The target is a DUF1828 domain-containing protein from Companilactobacillus.

Target sequence: MTSIANDKKKRESKMDNDSYLTFPFEMGTLKEIKIRKIISGDQISLTDDGKVVRELILAGIGLNQVQECATKFGVDFDNQTLTITTDIDHVKMAKDKILQTMLLLATR

Starting nanobody, numbered sequentially along its chain: QVQLVESGGGLVQAGGSLTLSCVASGRTSGIYDEGWFRQAPGKEREFVAAIDVNLGGTNYADSVKGRFTISRDDAKNTVYLQMNSLKPEETAVYYCAANALVRRSGVTTPTTYWGQGTQVTVSS

Predicted starting complex, target first:
């Protein structure tokens, strides 16, 4: 153990298999949407890393509301985190599902 | 294989602007990330910016946020780096990079391809 790089918890954005993508959408109190992309083999996982869910909870959205909305769009909600796992052929659809979940909740 | 060809480097005054281009050719269908790195004399290569080919999301190094913009033209397989308000310390060789999922013998593995680099020199 271990990398001194732990003092860069934000992790400088990199071209690696675990990175954050920034989308220039403002939503409620969020100035921009960040989605974590994790690539493992031919699988691609997209997750809010719990950060969007935290903002929704601070804005008064209940965890049961998040779960119901996530289920509607086929997004996993576990440990206060939204995640969807897919492959390269379906990753655009997966992005739409997780973003729609966030947007519907943010406009309640 | 993927070939990456950079262009647009050169000499520019401090505070000036420059646009770098990177054209990808060959077996480009598996590319999922494209971006730019730079290496100044005596320093390690450092990340500058990246864009996800499929999702459009971007990442920037903190030192360039607000001044540099990465974009992509899907039809041309070309990624651009618009660099504004350039500083002398940004003098470096700038490299284009692409991450691709490459299938060989039924196995899909991530592979990174690099261009040869283009020199950017920012004079005081």
């Amino acid at each position: 153990m271990t990398s001194i790089a732990n003092d860069k918890k934000k992790r400088e954005s990199k071209m690696d298999n675990d990175s954050y993508l920034t989308f220039p959408f403002e939503m409620g109190t969020l100035k921009e949407i960040k989605i974590r992309k994790i690539i493992s083999g031919d699988q691609i996982s997209l997750t809010d890393d719990g950060k969007v869910v935290r903002e929704l909870i601070l804005a008064g959205i209940g965890l049961n509301q998040v779960q119901e909305c996530a289920t509607k769009f086929g997004v996993d909600f576990d440990n206060q985190t939204l995640t969807i796992t897919t492959d390269i052929d379906h990753v655009k659809m997966a992005k739409d599902k997780i973003l729609q979940t966030m947007l519907l909740l943010a406009t309640r | 294989q993927v070939q990456l060809v950079e262009s647009g480097g050169g000499l520019v005054q401090a505070g000036g602007s420059l646009t770098l281009s990177c054209v990808a050719s060959g077996r480009t269908s598996g590319i999922y990330d494209e971006g730019w790195f730079r290496q100044a004399p005596g320093k390690e290569r450092e990340f500058v910016a990246a864009i996800d080919v499929n999702l459009g999301g971007t990442n920037y190094a903190d030192s360039v946020k607000g001044r540099f913009t990465i974009s992509r033209d899907d039809a041309k397989n070309t990624v651009y780096l618009q660099m504004n308000s350039l500083k002398p310390e940004e003098t470096a060789v700038y490299y284009c990079a692409a991450n691709a999922l490459v299938r060989r013998s039924g196995v899909t593995t991530p592979t990174t391809y690099w261009g040869q680099g283009t020199q950017v020199t920012v004079s005081s």

Every structure here, like every gain, loss or tie, is a computed estimate rather than a measurement.

Trial 1, Y32K+T58N, scores far below the starting design. In CDR1, Y32 hydrogen-bonds to the target's N17 and rests against its I39, while T58 in CDR2 pairs backbone to backbone with target T22. The variant has no reliable predicted placement. Trading an aromatic ring for a charge beside an isoleucine may be costly, but either mutation could be responsible.

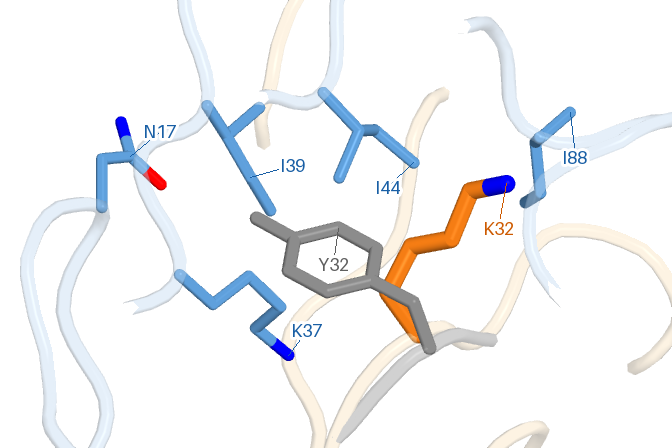
Y32K near target N17, K37 and I39, with the old side chain in gray, the new one in orange and target residues in blue. Here and below, any dashes link polar atoms that lie close in one sampled model; some don't hold up in repeat predictions, and the text doesn't count them.

Trial 2, Y32T+L55I, is predicted to strengthen binding and becomes the best design so far. The smaller T32 keeps target I39 but gives up the bond to N17. I55 occupies leucine's largely hydrophobic site among target L21, F23, L46, V91 and K95, without the backbone hydrogen bond to K95. Elsewhere, binder L101 now meets target I39 and binder T108 hydrogen-bonds to target D42, gains that may outweigh the lost bonds.

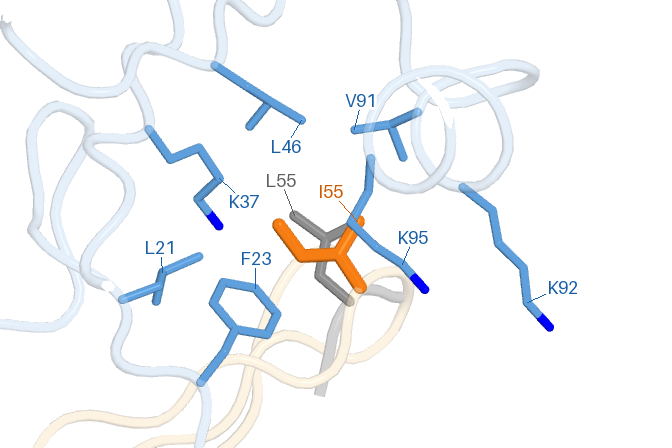
L55I among target L21, F23, L46, V91 and K95.

In trial 3, A98V+L101W is predicted to be severely damaging. Both positions lie in CDR3, where A98 grazes target M15 and L101 leans on target I39. Each replacement adds bulk, so crowding could explain why the variant cannot be placed with confidence.

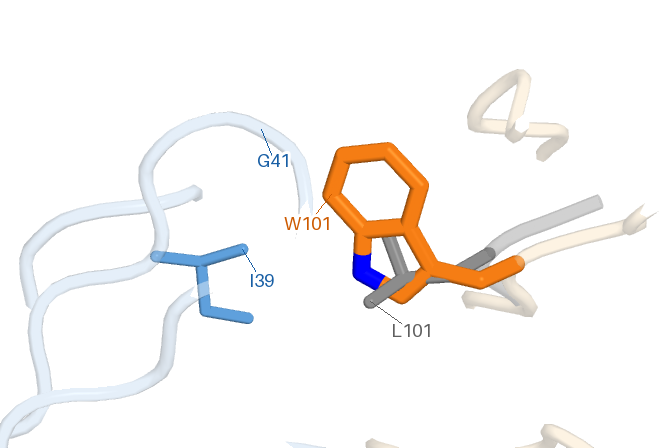
L101W beside target I39 and G41.

Trial 4, T32W+R103Y, scores far below the best design so far. It puts a large ring where T32 meets target I39 and removes the salt bridge from CDR3's R103 to target D42. No dependable complex emerges, leaving the effects of size and charge unresolved.

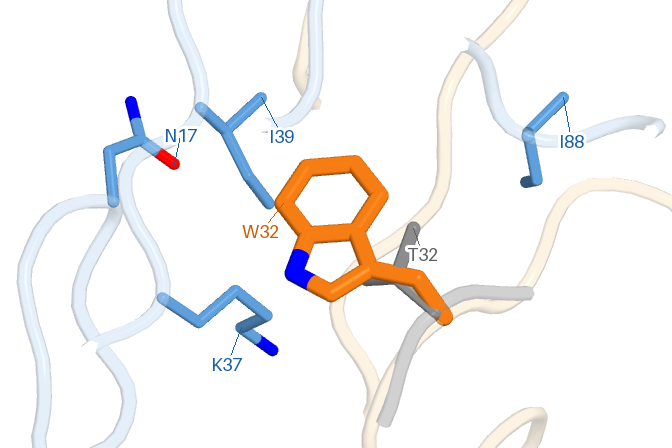
T32W with target N17, K37, I39 and I88.

With N54F+N99A, trial 5 is predicted to weaken binding sharply. N54 in CDR2 sits against target V91, and N99 in CDR3 both touches target M15 and hydrogen-bonds to its backbone. Alanine's side chain cannot make such a bond, and phenylalanine may be too large, though the variant's structure is too uncertain to tell.

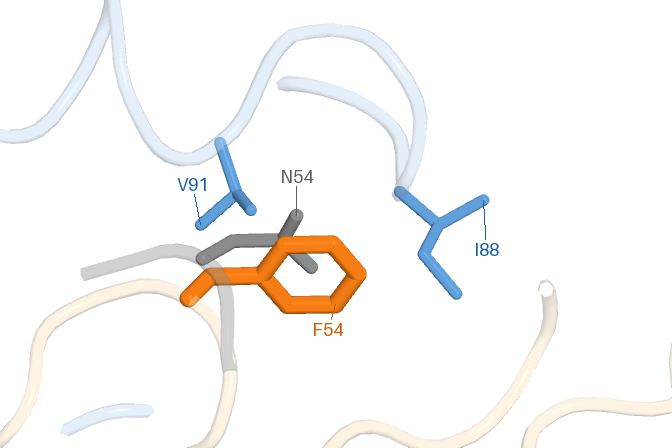
N54F next to target I88 and V91.

Trial 6, G56S+R103T, is predicted to be tolerated, scoring about level, and is not carried forward. In CDR2, serine brushes target F23 just as glycine does. T103 loses the salt bridge to target D42, and binder T108 loses its hydrogen bond there too. Those polar links therefore look dispensable, which casts more suspicion on T32W in trial 4.

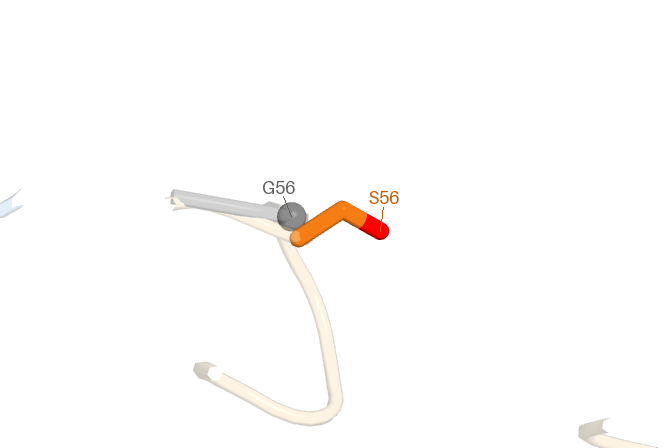
G56S, with no target residue near enough to draw.

Trial 7 combines D33A+I55L+T108V and scores far below the best design so far, with no trustworthy placement. D33A removes a CDR1 acid that lightly touches target M15 and K37, and T108V removes a CDR3 hydroxyl at the contact with target D42. Leucine already fits position 55 in the starting design, and the D42 bond seems expendable, so D33A is the likeliest cause, though it is not tested alone.

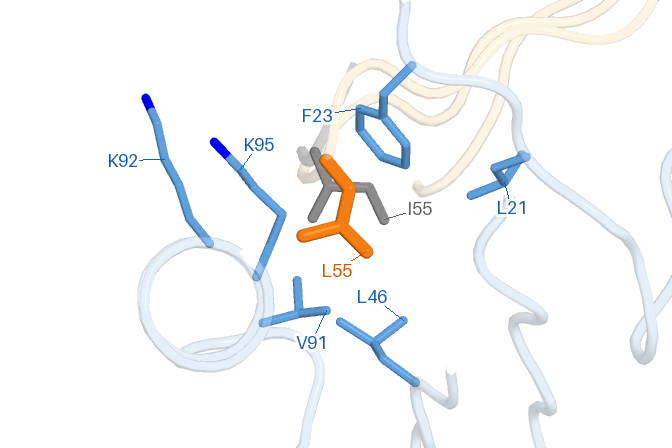
I55L surrounded by target L21, F23, L46, V91 and K95.

For trial 8, N54D+T58H+T108V, the prediction is much weaker binding. The original residues contact target V91, the T22 backbone and D42, respectively. The mutations bring a negative charge to the first site, a ring to the second and a nonpolar group to the third. Without a credible complex, the contacts cannot say which matters.

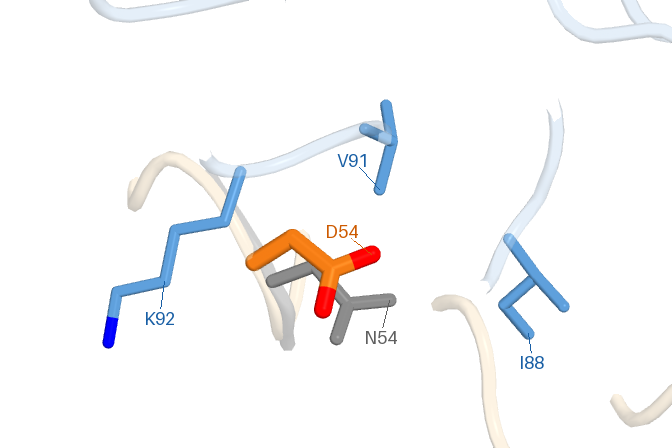
N54D near target I88, V91 and K92.

Trial 9, T32S+D52R, is predicted to be highly damaging and leaves the binder's position uncertain. D52 in CDR2 lies against target L21 and forms a salt bridge with target K37. Arginine would turn that attraction into repulsion, plausibly a greater cost than trimming a methyl group from T32 beside target I39.

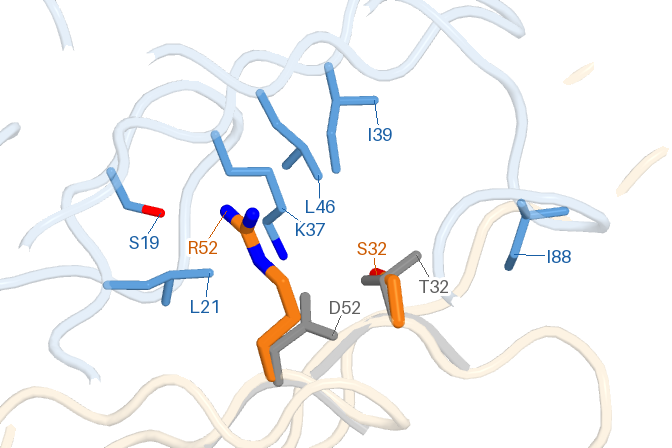
T32S+D52R with target L21, K37 and I39.

Trial 10, E34G+N99R, scores above the best design so far and takes its place. Position 34 in CDR1 only skims target M15 before and after. R99 gives up the bond to the M15 backbone but lies along target M15 and D16 and hydrogen-bonds to N17. Binder P110 also gains contact with N17, while binder L101 leaves target I39. Arginine's longer reach along this loop may explain the gain, although removing the glutamate could contribute.

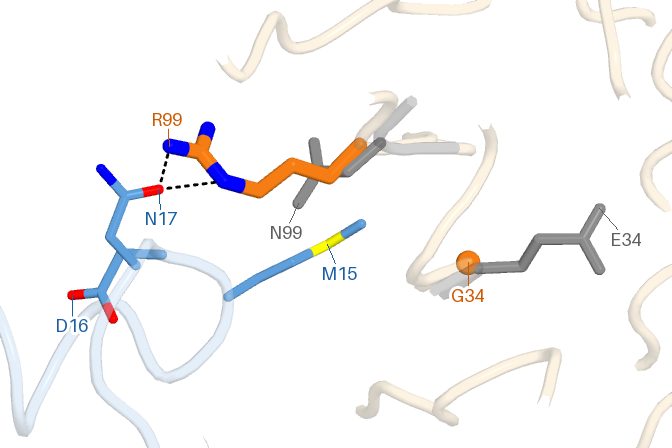
E34G+N99R alongside target M15, D16 and N17.

In trial 11, D52P+N54G is predicted to weaken binding greatly. Proline cannot replace D52's salt bridge to target K37, and glycine leaves no side chain to meet target V91. Both could also reshape CDR2, but there is no reliable structure to confirm it.

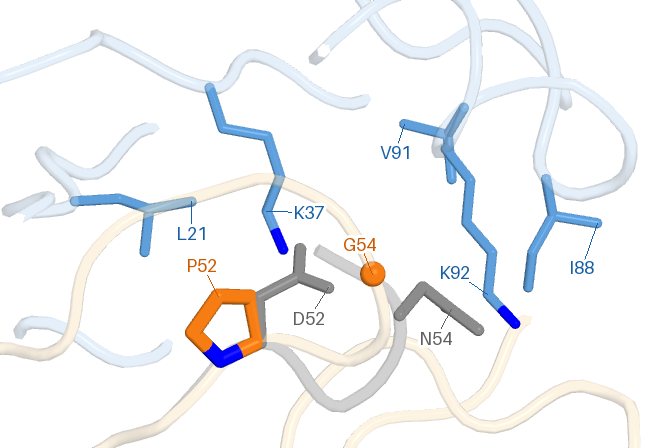
D52P+N54G near target L21, K37 and V91.

Trial 12, S29Y+D52S+T58I, lands far below the best design so far, without a convincing placement. S29 in CDR1 makes only glancing contact with target I88, and T58 holds target T22 through its backbone. The clearest chemical loss is D52's charge, since even a small, polar serine cannot form a salt bridge with target K37.

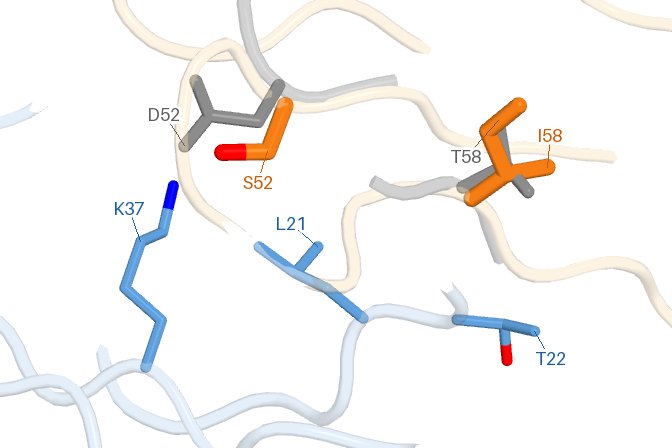
D52S+T58I with target L21, T22 and K37.

I31T+D52L+N54K, in trial 13, is predicted to be very damaging and gives no dependable complex. I31 in CDR1 just reaches target I88. Leucine might preserve D52's contact with target L21, but not its pairing with K37, and N54K adds a positive charge near target V91 and K92. Different substitutions point to a need for D52, though each comes with other mutations.

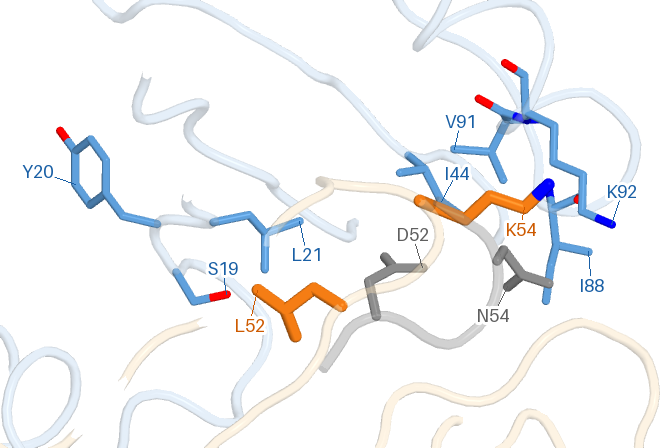
D52L+N54K among target L21, I88, V91 and K92.

Trial 14, T32I+D33E, scores far below the best design so far. In that design, T32 touches target I39, while D33 rests on target M15 and forms a salt bridge with K37. The variant cannot be reliably positioned. Glutamate keeps the charge but extends it farther, so geometry may matter, or isoleucine may suit position 32 poorly.

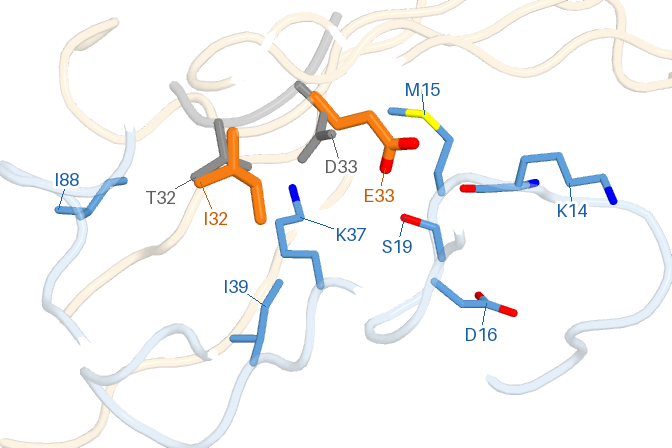
T32I+D33E beside target M15, K37 and I39.

Trial 15, G34N+R99M, comes out roughly even, so G34 and R99 stay. N34 still only grazes target M15. M99 retains target D16 but loses M15 and the hydrogen bond to N17, and binder P110 also leaves N17. The tie suggests that a long side chain along this loop may count for more than arginine's charge.

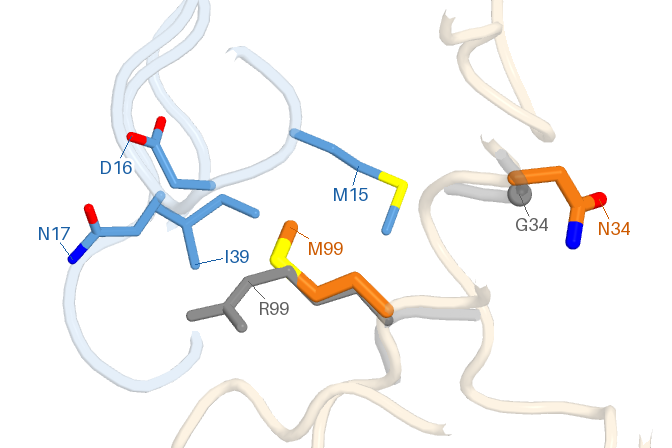
G34N+R99M with target M15, D16 and N17.

Trial 16, I31V+T58Y+S105G, is predicted to be advantageous, and the mutations are kept. Position 31 remains in marginal contact with target I88, and position 105 in CDR3 has no lasting target contact either way. Y58 preserves the backbone pairing with target T22, adds another hydrogen bond there and lies against target T22 and P24. Aromatic rings often sit well against proline, making T58Y the likeliest contributor, although no variant isolates it.

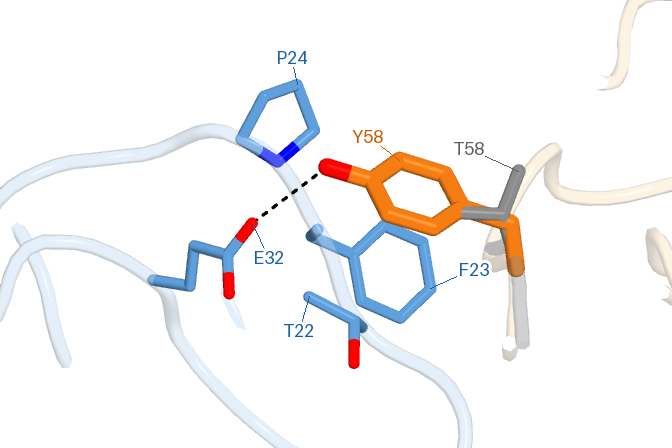
T58Y next to target T22, F23 and P24.

The overall best design carries Y32T+L55I, E34G+N99R and I31V+T58Y+S105G. It scores far above the start, and its interface is confidently predicted.

Final sequence: QVQLVESGGGLVQAGGSLTLSCVASGRTSGVTDGGWFRQAPGKEREFVAAIDVNIGGYNYADSVKGRFTISRDDAKNTVYLQMNSLKPEETAVYYCAARALVRRGGVTTPTTYWGQGTQVTVSS

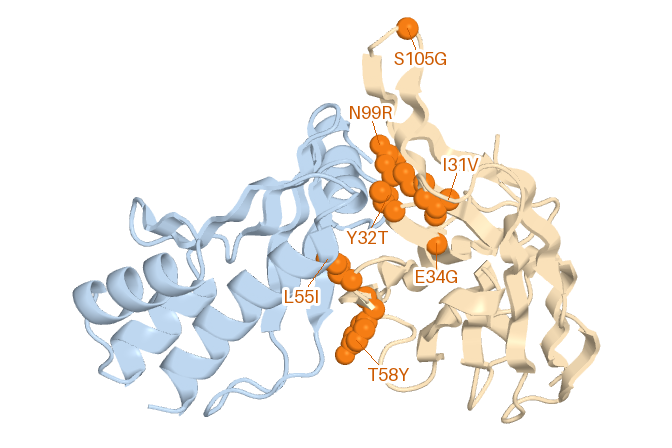
The whole final complex, with the target in pale blue, the binder in pale orange and side chains that differ from the start as orange spheres.

The predictions favor a binder that offers aspartates at 33 and 52 to target K37 and a branched hydrophobic residue at 55 to the patch around target L21, F23, L46 and V91. At 58, they favor backbone pairing with target T22, with a tyrosine reaching P24. Position 99 appears to suit a long side chain, arginine or methionine, beside target D16, while framework residues F37 and F47, together with CDR2's A50, cover target K14 and M15. The salt bridge from binder R103 appears optional.

Because the mutations come in groups, the warnings are inferences. The predictions argue against removing or lengthening either aspartate, replacing N54 beside target V91, adding bulk at binder positions 98 and 101 together, or moving away from the compact threonine at 32.